Designing a nanobody against an archaeal DUF424 protein

The target is a DUF424 domain-containing protein from a Thermoprotei archaeon.

Target sequence: MKNMCYVKVHEVRGEVVVSICDADLLGKKFKQGNIVIDFSSSFFGGKLMEIDQALALLEAATIASLFGENVINRAIEKGLLSKDAPIKVAGIPHVQLIR

Starting nanobody, numbered sequentially along the chain: QVQLVESGGGSVQAGGSLRLSCAASGYTRHALIRGWFRQAPGKEREGVAALNVVNGNTYYADSVKGRFTVSLDNAKNTVYLQMNSLKPEDTALYYCAAGENAIIISIDPSQYHYWGQGTQVTVSA

The two are predicted to dock like this:
């Protein structure tokens, strides 16, 4: 579970958007004022896979949106993100990459 | 650099409808959320509606829910706000805005990085 995540690939207007969230976030909804993160299965319920496998998909992504402590810490360990890159949104660690 | 141009504002009697348009140009790959905001004289700017172009999520302020609909025409890179059952309290300068987050949906102005100049909507009793 700690090494698992959900991955969904979206293709929109020539972009390949890869969203990755920690497995334990799926089905949860977070709100901070007027900011909402809804980890619903319809938007994040793509494929369950190991985090390292999911992070390999970032090579094909034009935009990547990563949520959760486990996904983000592993991406930092692999040198894919600077340790200073994450922000917190509604208490959830988050990074978006745009190539 | 994203440019946003609103159009479609005007005057209408209460109960009427208007459709606002917001055309986006420039580096619009960074404009993944689109929002409508409004500001009436003497009031704070408030969020009205938002659409995330990646996943289709929408969010509406309670005051417009059921009356306003936000939609996207990807081919024209244009977002619309269909406003039905208009009330005098809907009178305001309406702004289009765009932000970069691919997944989060919001009517909080802090999530928006590009702003249009606004289009006036006036609803008479």
């Amino acid at each position: 579970m700690k090494n698992m995540c959900y991955v969904k690939v979206h293709e929109v207007r020539g972009e390949v958007v890869v969203s990755i969230c920690d497995a334990d976030l799926l089905g949860k909804k977070f709100k901070q004022g007027n900011i909402v993160i809804d980890f619903s299965s319809s938007f994040f319920g793509g494929k369950l896979m190991e985090i390292d496998q999911a992070l390999a998909l970032l090579e094909a992504a034009t935009i990547a949106s990563l949520f959760g402590e486990n996904v983000i810490n592993r991406a930092i360990e692999k040198g894919l993100l600077s340790k200073d890159a994450p922000i917190k949104v509604a208490g959830i660690p988050h990074v978006q990459l745009i190539r | 650099q994203v440019q946003l141009v609103e159009s479609g504002g005007g005057s209408v009697q209460a109960g009427g409808s208007l459709r606002l348009s917001c055309a986006a140009s420039g580096y619009t790959r960074h404009a993944l959320i689109r929002g409508w905001f409004r500001q009436a004289p003497g009031k704070e700017r408030e969020g009205v509606a938002a659409l995330n172009v990646v996943n289709g999520n929408t969010y509406y302020a309670d005051s417009v829910k059921g009356r306003f609909t936000v939609s996207l025409d990807n081919a024209k890179n244009t977002v619309y706000l269909q406003m039905n059952s208009l009330k005098p309290e809907d009178t305001a300068l309406y702004y289009c805005a765009a932000g970069e987050n691919a997944i989060i949906i919001s009517i909080d102005p802090s999530q928006y990085h590009y702003w249009g100049q606004g289009t006036q909507v006036t609803v008479s009793a």

Every structure and binding outcome here is a computer prediction, not a laboratory observation.

The first design has valine in place of Ile105 and phenylalanine in place of Gln111, both in the binder's CDR3 loop. It scores below the starting nanobody, which is kept. Originally, Ile105 makes a backbone hydrogen bond with target Val36, and Gln111 rests against target Ile35. The model cannot place the altered binder reliably, so neither change can be singled out.

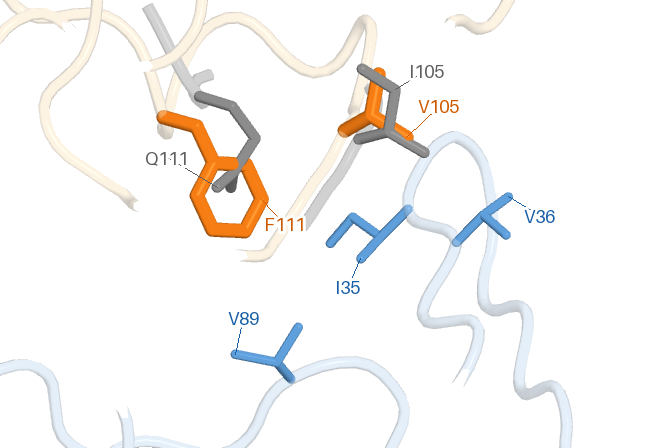
Valine at 105 and phenylalanine at 111 (orange), with the old side chains (gray) and target Ile35, Val36 and Val89 (blue). In every panel, a dashed line is a polar contact in that particular model; only those that persist from model to model count as bonds in the text.

With histidine in place of Asn101 and phenylalanine in place of Ile103, also in CDR3, the design scores above the start and becomes the best so far. Histidine preserves the hydrogen bond to target His94. Phenylalanine keeps isoleucine's contacts with target Phe44, Ser65 and Phe67 while reaching His10, Val17 and Ser19. The larger ring plausibly fills this partly hydrophobic pocket better, though histidine may also contribute.

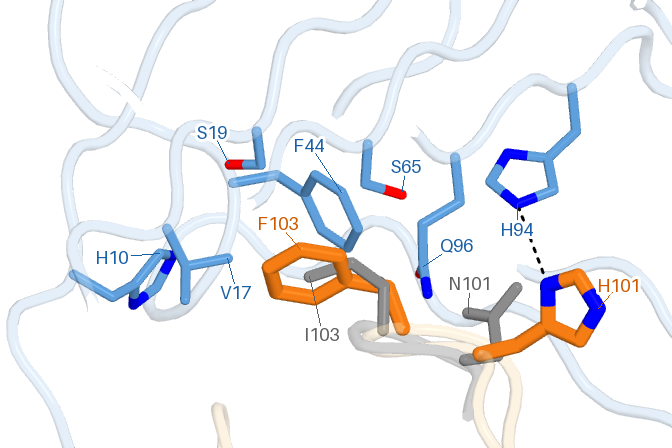
Phenylalanine at 103 and histidine at 101, with target His10, Val17, Phe44 and His94.

Glutamine in place of Thr28 in CDR1, tyrosine in place of Val53 in CDR2 and tyrosine in place of Ile107 in CDR3 score about level with the best design so far, which stays. Positions 28 and 53 still meet target Arg13, and 107 still holds target Asn34. The bigger side chains find no new partners.

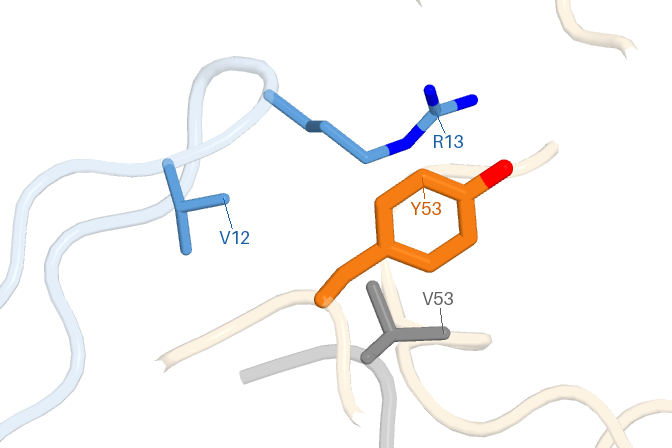
Tyrosine at 53, with target Val12 and Arg13.

Lysine in place of Arg34 in CDR1 and proline in place of Ile105 make the nanobody far less likely to bind, by the model. No dependable binding arrangement emerges. Proline lacks an amide hydrogen and restricts the backbone, so it may disrupt the pairing with target Val36.

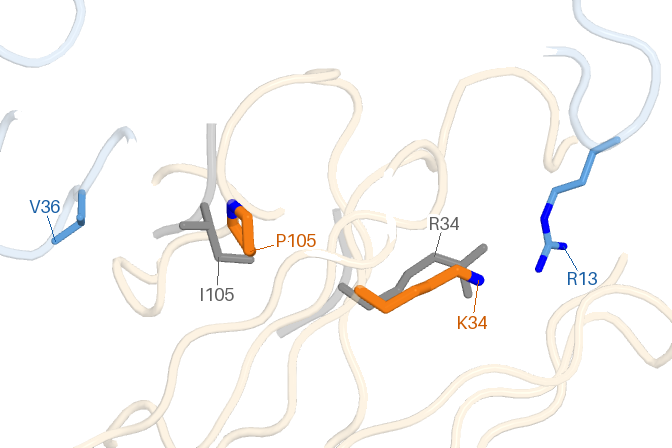
Proline at 105 and lysine at 34, with target Arg13 and Val36.

Another design combines glycine in place of Arg34, glutamate in place of Ile104 and proline in place of Ile105. It scores far below the best design so far, and its position on the target is uncertain. Glycine removes a positive charge near target Arg13, but any benefit seems outweighed. Besides the proline, a charged group now replaces a side chain that lay against hydrophobic target Ile37, Phe67 and Val89.

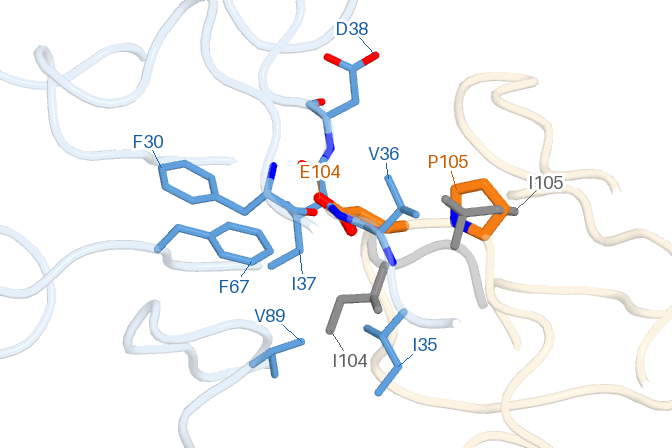
Glutamate at 104 and proline at 105, laid onto the earlier design's pose, with target Val36, Ile37, Phe67 and Val89.

With glutamine in place of Arg29 in CDR1 and threonine in place of Ala102 in CDR3, the model rates binding as less likely. Threonine adds a hydrogen bond to target Gln96 and touches Ile63. Neutral glutamine, however, gives up arginine's salt bridge to target Glu15 and its hydrogen bonds to the backbone of Thr62 and Arg99. Those losses may exceed the gains.

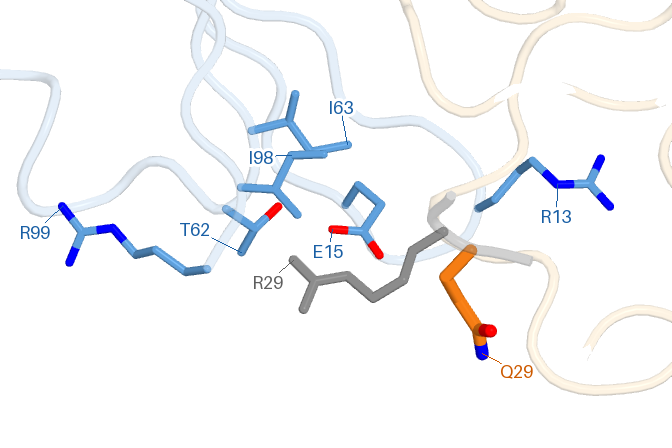
Glutamine at 29, with target Glu15, Thr62 and Arg99.

Phenylalanine in place of Asn57 in CDR2 and glycine in place of Ser106 in CDR3 score below the best design so far. The ring meets target Phe43, as asparagine already did. Glycine loses serine's hydrogen bond to the backbone of target Asn34 and its contact with Ile35, and may also loosen the loop.

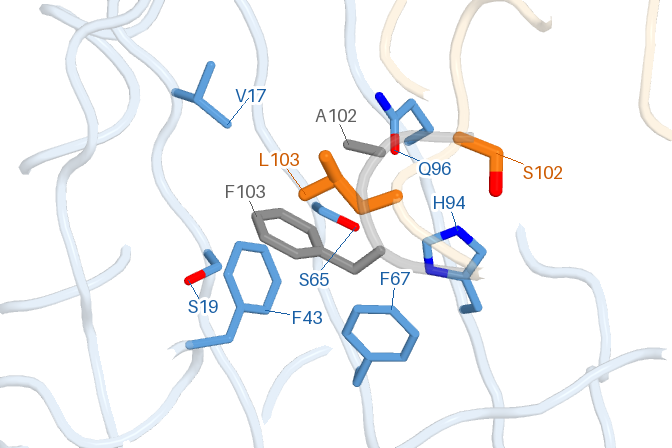
Leucine at 103 and serine at 102, with target Val17, Phe43, Phe67 and Gln96.

That design is set aside, and the order of testing matters here: immediately before it comes one with isoleucine in place of Ala31 in CDR1, serine in place of Ala102 and leucine in place of Phe103. This scores far below the best design so far and cannot be placed with confidence. Ala31 had no lasting contact and Ala102 bonded through its backbone, so losing the pocket-filling ring is a plausible cause. The design with His101 and Phe103 remains the base after both attempts.

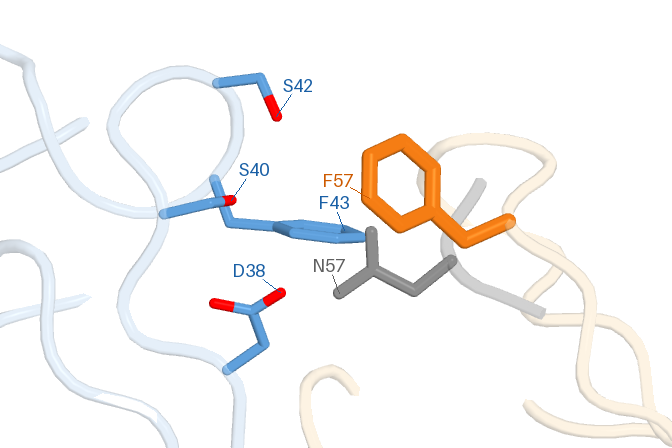
Phenylalanine at 57, with target Asp38, Ser40, Ser42 and Phe43.

Leucine in place of Asn52 in CDR2 and leucine in place of Ile107 make the design far more likely to bind, by the model, and both carry forward. Asn52 had no steady partner, whereas leucine settles against target Phe43, a natural match for a hydrophobic side chain. Leu107 retains the existing contacts with target Asn34. The new packing points to position 52, though the changes are not tested separately.

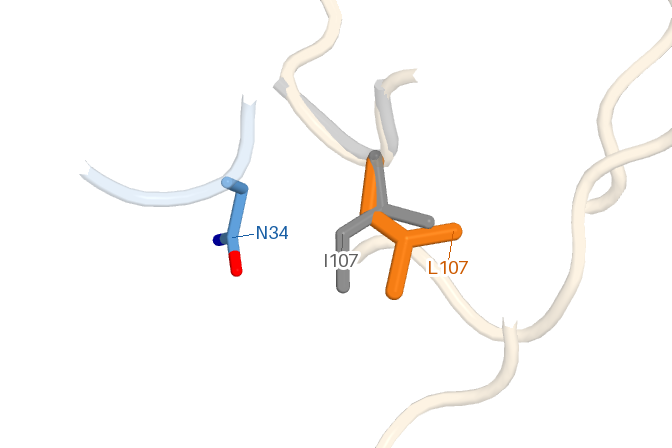
Leucine at 107, with target Asn34.

Arginine in place of His30 in CDR1 and tyrosine in place of Glu100 in CDR3 leave the score essentially unchanged and are not adopted. Arginine gains a salt bridge to target Glu15 and a hydrogen bond to the Arg99 backbone, while tyrosine keeps the contacts with target Gln96 and Ile98. Hydrogen bonds lost from binder Asn74 and Ser106 may offset the gains.

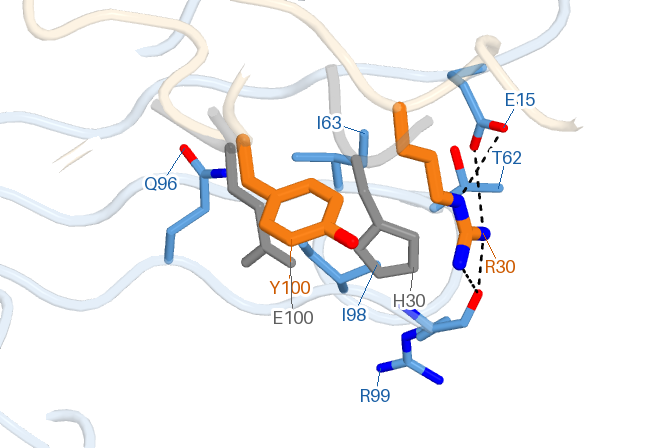
Arginine at 30 and tyrosine at 100, with target Glu15, Gln96, Ile98 and Arg99.

With phenylalanine in place of Tyr59 in CDR2 and leucine in place of Gln111, the design scores far below the best so far. Packing against target Val36 and Ile35 survives, but removing tyrosine's hydroxyl eliminates a hydrogen bond to target Lys31. That bond may matter considerably, although leucine could share the blame.

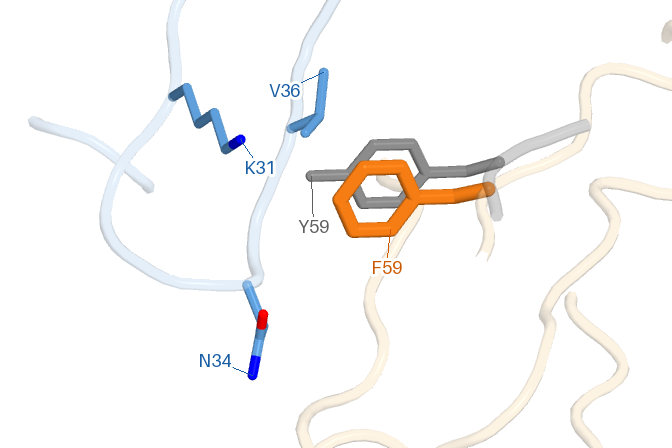
Phenylalanine at 59, with target Lys31, Asn34 and Val36.

Arginine in place of His30, now paired with threonine in place of Asn55 in CDR2, is about as likely to bind as the best design so far, by the model. Neither change is kept. The positions still touch target Ile98 and Phe43 respectively, and this time arginine forms no salt bridge.

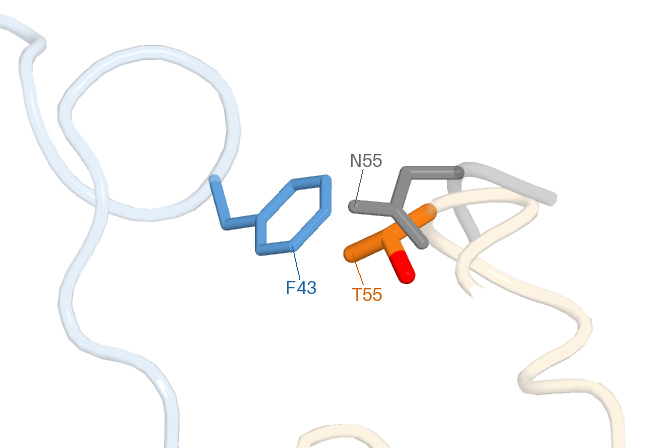
Threonine at 55, with target Phe43.

Next come lysine in place of Leu52, leucine in place of Asn57 and glutamate in place of Phe103. The result scores far below the best design so far, with no reliable fit to the target. Charges replace hydrophobic side chains around target Phe43 and Phe67, where shedding their surrounding water would probably be costly.

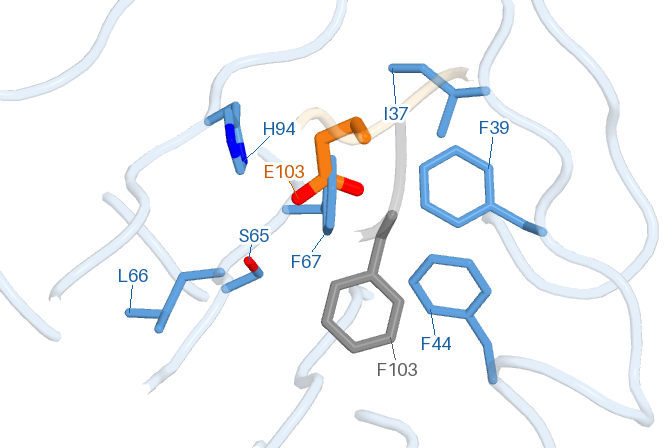
Glutamate at 103, laid onto the earlier design's pose, with target Phe44, Ser65 and Phe67.

A design with leucine in place of Ala31, glutamate in place of Asp108 in CDR3 and phenylalanine in place of Gln111 scores above the best so far and replaces it. Aspartate only grazed target Asn34 and Ile35, whereas the longer glutamate lies against both. Phe111 offers target Ile35 a hydrophobic face, and Leu31 has no consistent contact. Closer coverage of this stretch may explain the gain.

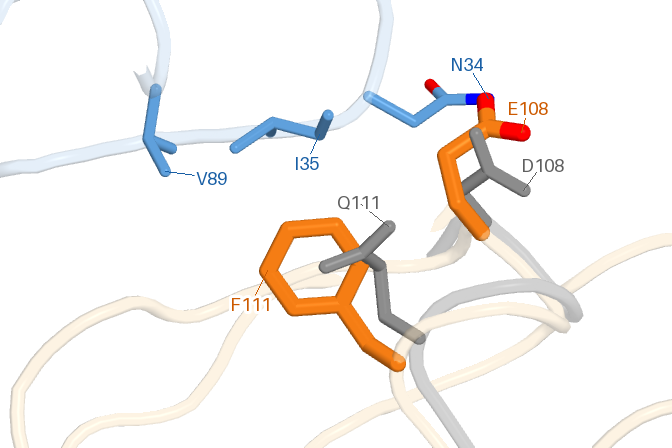
Glutamate at 108 and phenylalanine at 111, with target Asn34, Ile35 and Val89.

Isoleucine in place of Phe103 and valine in place of Ile105 make binding far less likely, by the model. Valine maintains the contacts with target Val36, but isoleucine no longer reaches target His10, Val17, Ser19 or Ser65. This supports a ring at 103, although valine, also present in the first design, may carry its own cost.

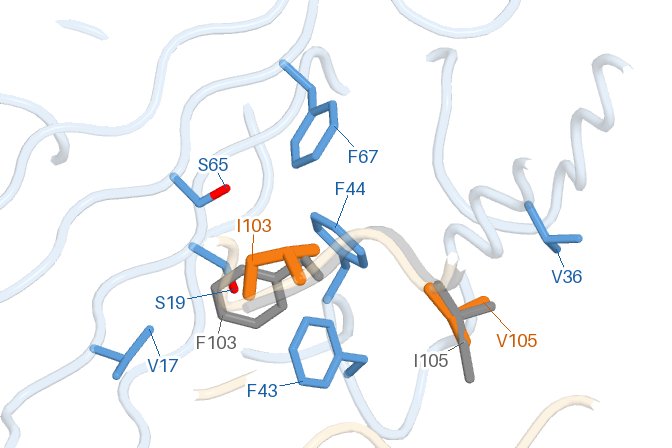
Isoleucine at 103 and valine at 105, with target Val17, Ser19, Val36 and Ser65.

With leucine in place of His30 and serine in place of His101, the design scores above the best so far, and both changes stay. Leucine nestles against target Ile63 and Ile98, a hydrophobic pair that histidine merely brushed. Position 101 makes only light contact before and after. Better CDR1 packing is a reasonable explanation, especially as binder Leu32 also gains contact with target Ile63.

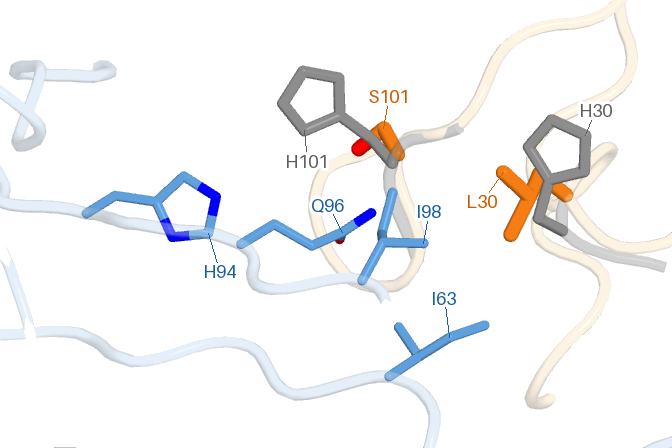
Leucine at 30 and serine at 101, with target Ile63, His94, Gln96 and Ile98.

Tyrosine in place of Ala102 and arginine in place of Ile104 score far below the best design so far. Tyrosine finds new partners, including target Ser19 and Ser65, but loses the backbone bond to Gln96. Arginine abandons isoleucine's packing against target Ile37, Phe67 and His94. Binder Leu52 and Tyr59 lose contacts too, suggesting that the bulkier loop disturbs the wider fit.

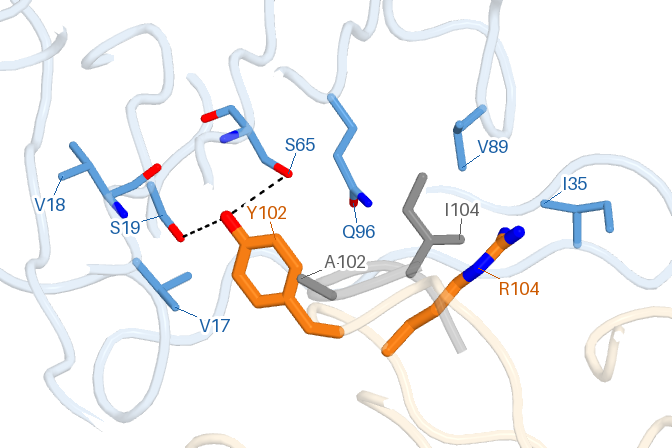
Tyrosine at 102 and arginine at 104, with target Ser19, Ser65, Val89 and Gln96.

Serine in place of Leu52, serine in place of Asn55 and tyrosine in place of Phe111 leave the nanobody far less likely to bind, by the model. Positions 55 and 111 keep their partners, but the small, polar Ser52 loses target Phe43. This again suggests that hydrophobic packing at 52 matters.

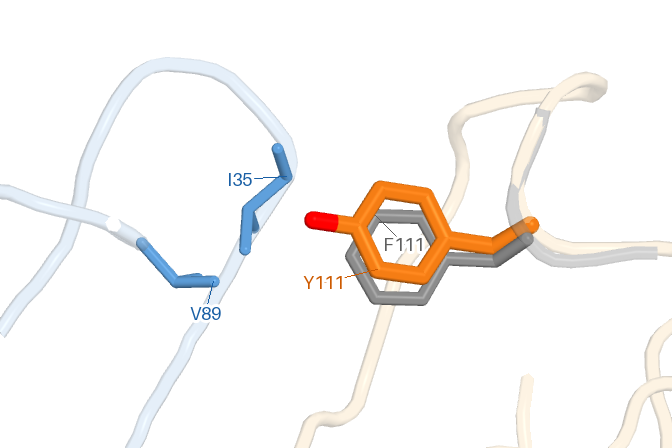
Tyrosine at 111, with target Ile35 and Val89.

The best design overall carries Leu30, Leu31, Leu52, Ser101, Phe103, Leu107, Glu108 and Phe111. It scores far above the start, and its interface is predicted with confidence.

Final sequence: QVQLVESGGGSVQAGGSLRLSCAASGYTRLLLIRGWFRQAPGKEREGVAALLVVNGNTYYADSVKGRFTVSLDNAKNTVYLQMNSLKPEDTALYYCAAGESAFIISLEPSFYHYWGQGTQVTVSA

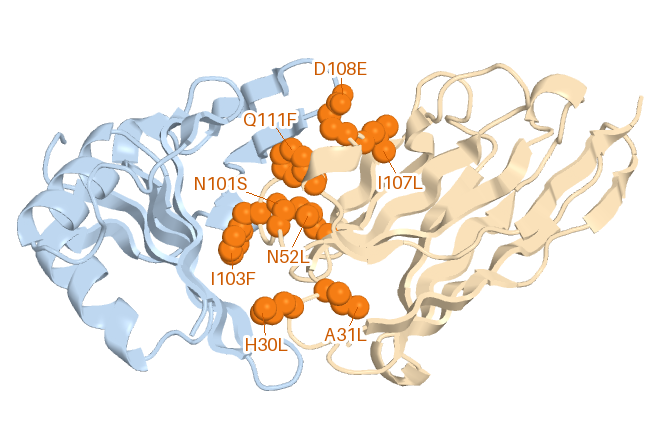
The final complex, with the target pale blue, the binder pale orange and side chains that differ from the start as orange spheres.

Against this target, the predictions favor a hydrophobic center in CDR3: phenylalanine at 103 for the pocket around target Val17, Phe44 and Phe67, and isoleucine at 104 against target Ile37 and Val89. Around it, they favor leucine at 52 for target Phe43, leucine at 30 for target Ile63 and Ile98, and Glu108 with Phe111 along target Asn34 and Ile35. Because the changes come in groups, these individual preferences are inferences.

The predictions also favor keeping the polar links from binder Arg29 to target Glu15 and from binder Tyr59 to target Lys31, along with CDR3's backbone bonds to target Asn34, Val36 and Gln96. They disfavor designs with charges at 103 or 104, polar side chains at 52, proline or valine at 105, or glycine at 106, as well as those that gain contacts by sacrificing these anchors.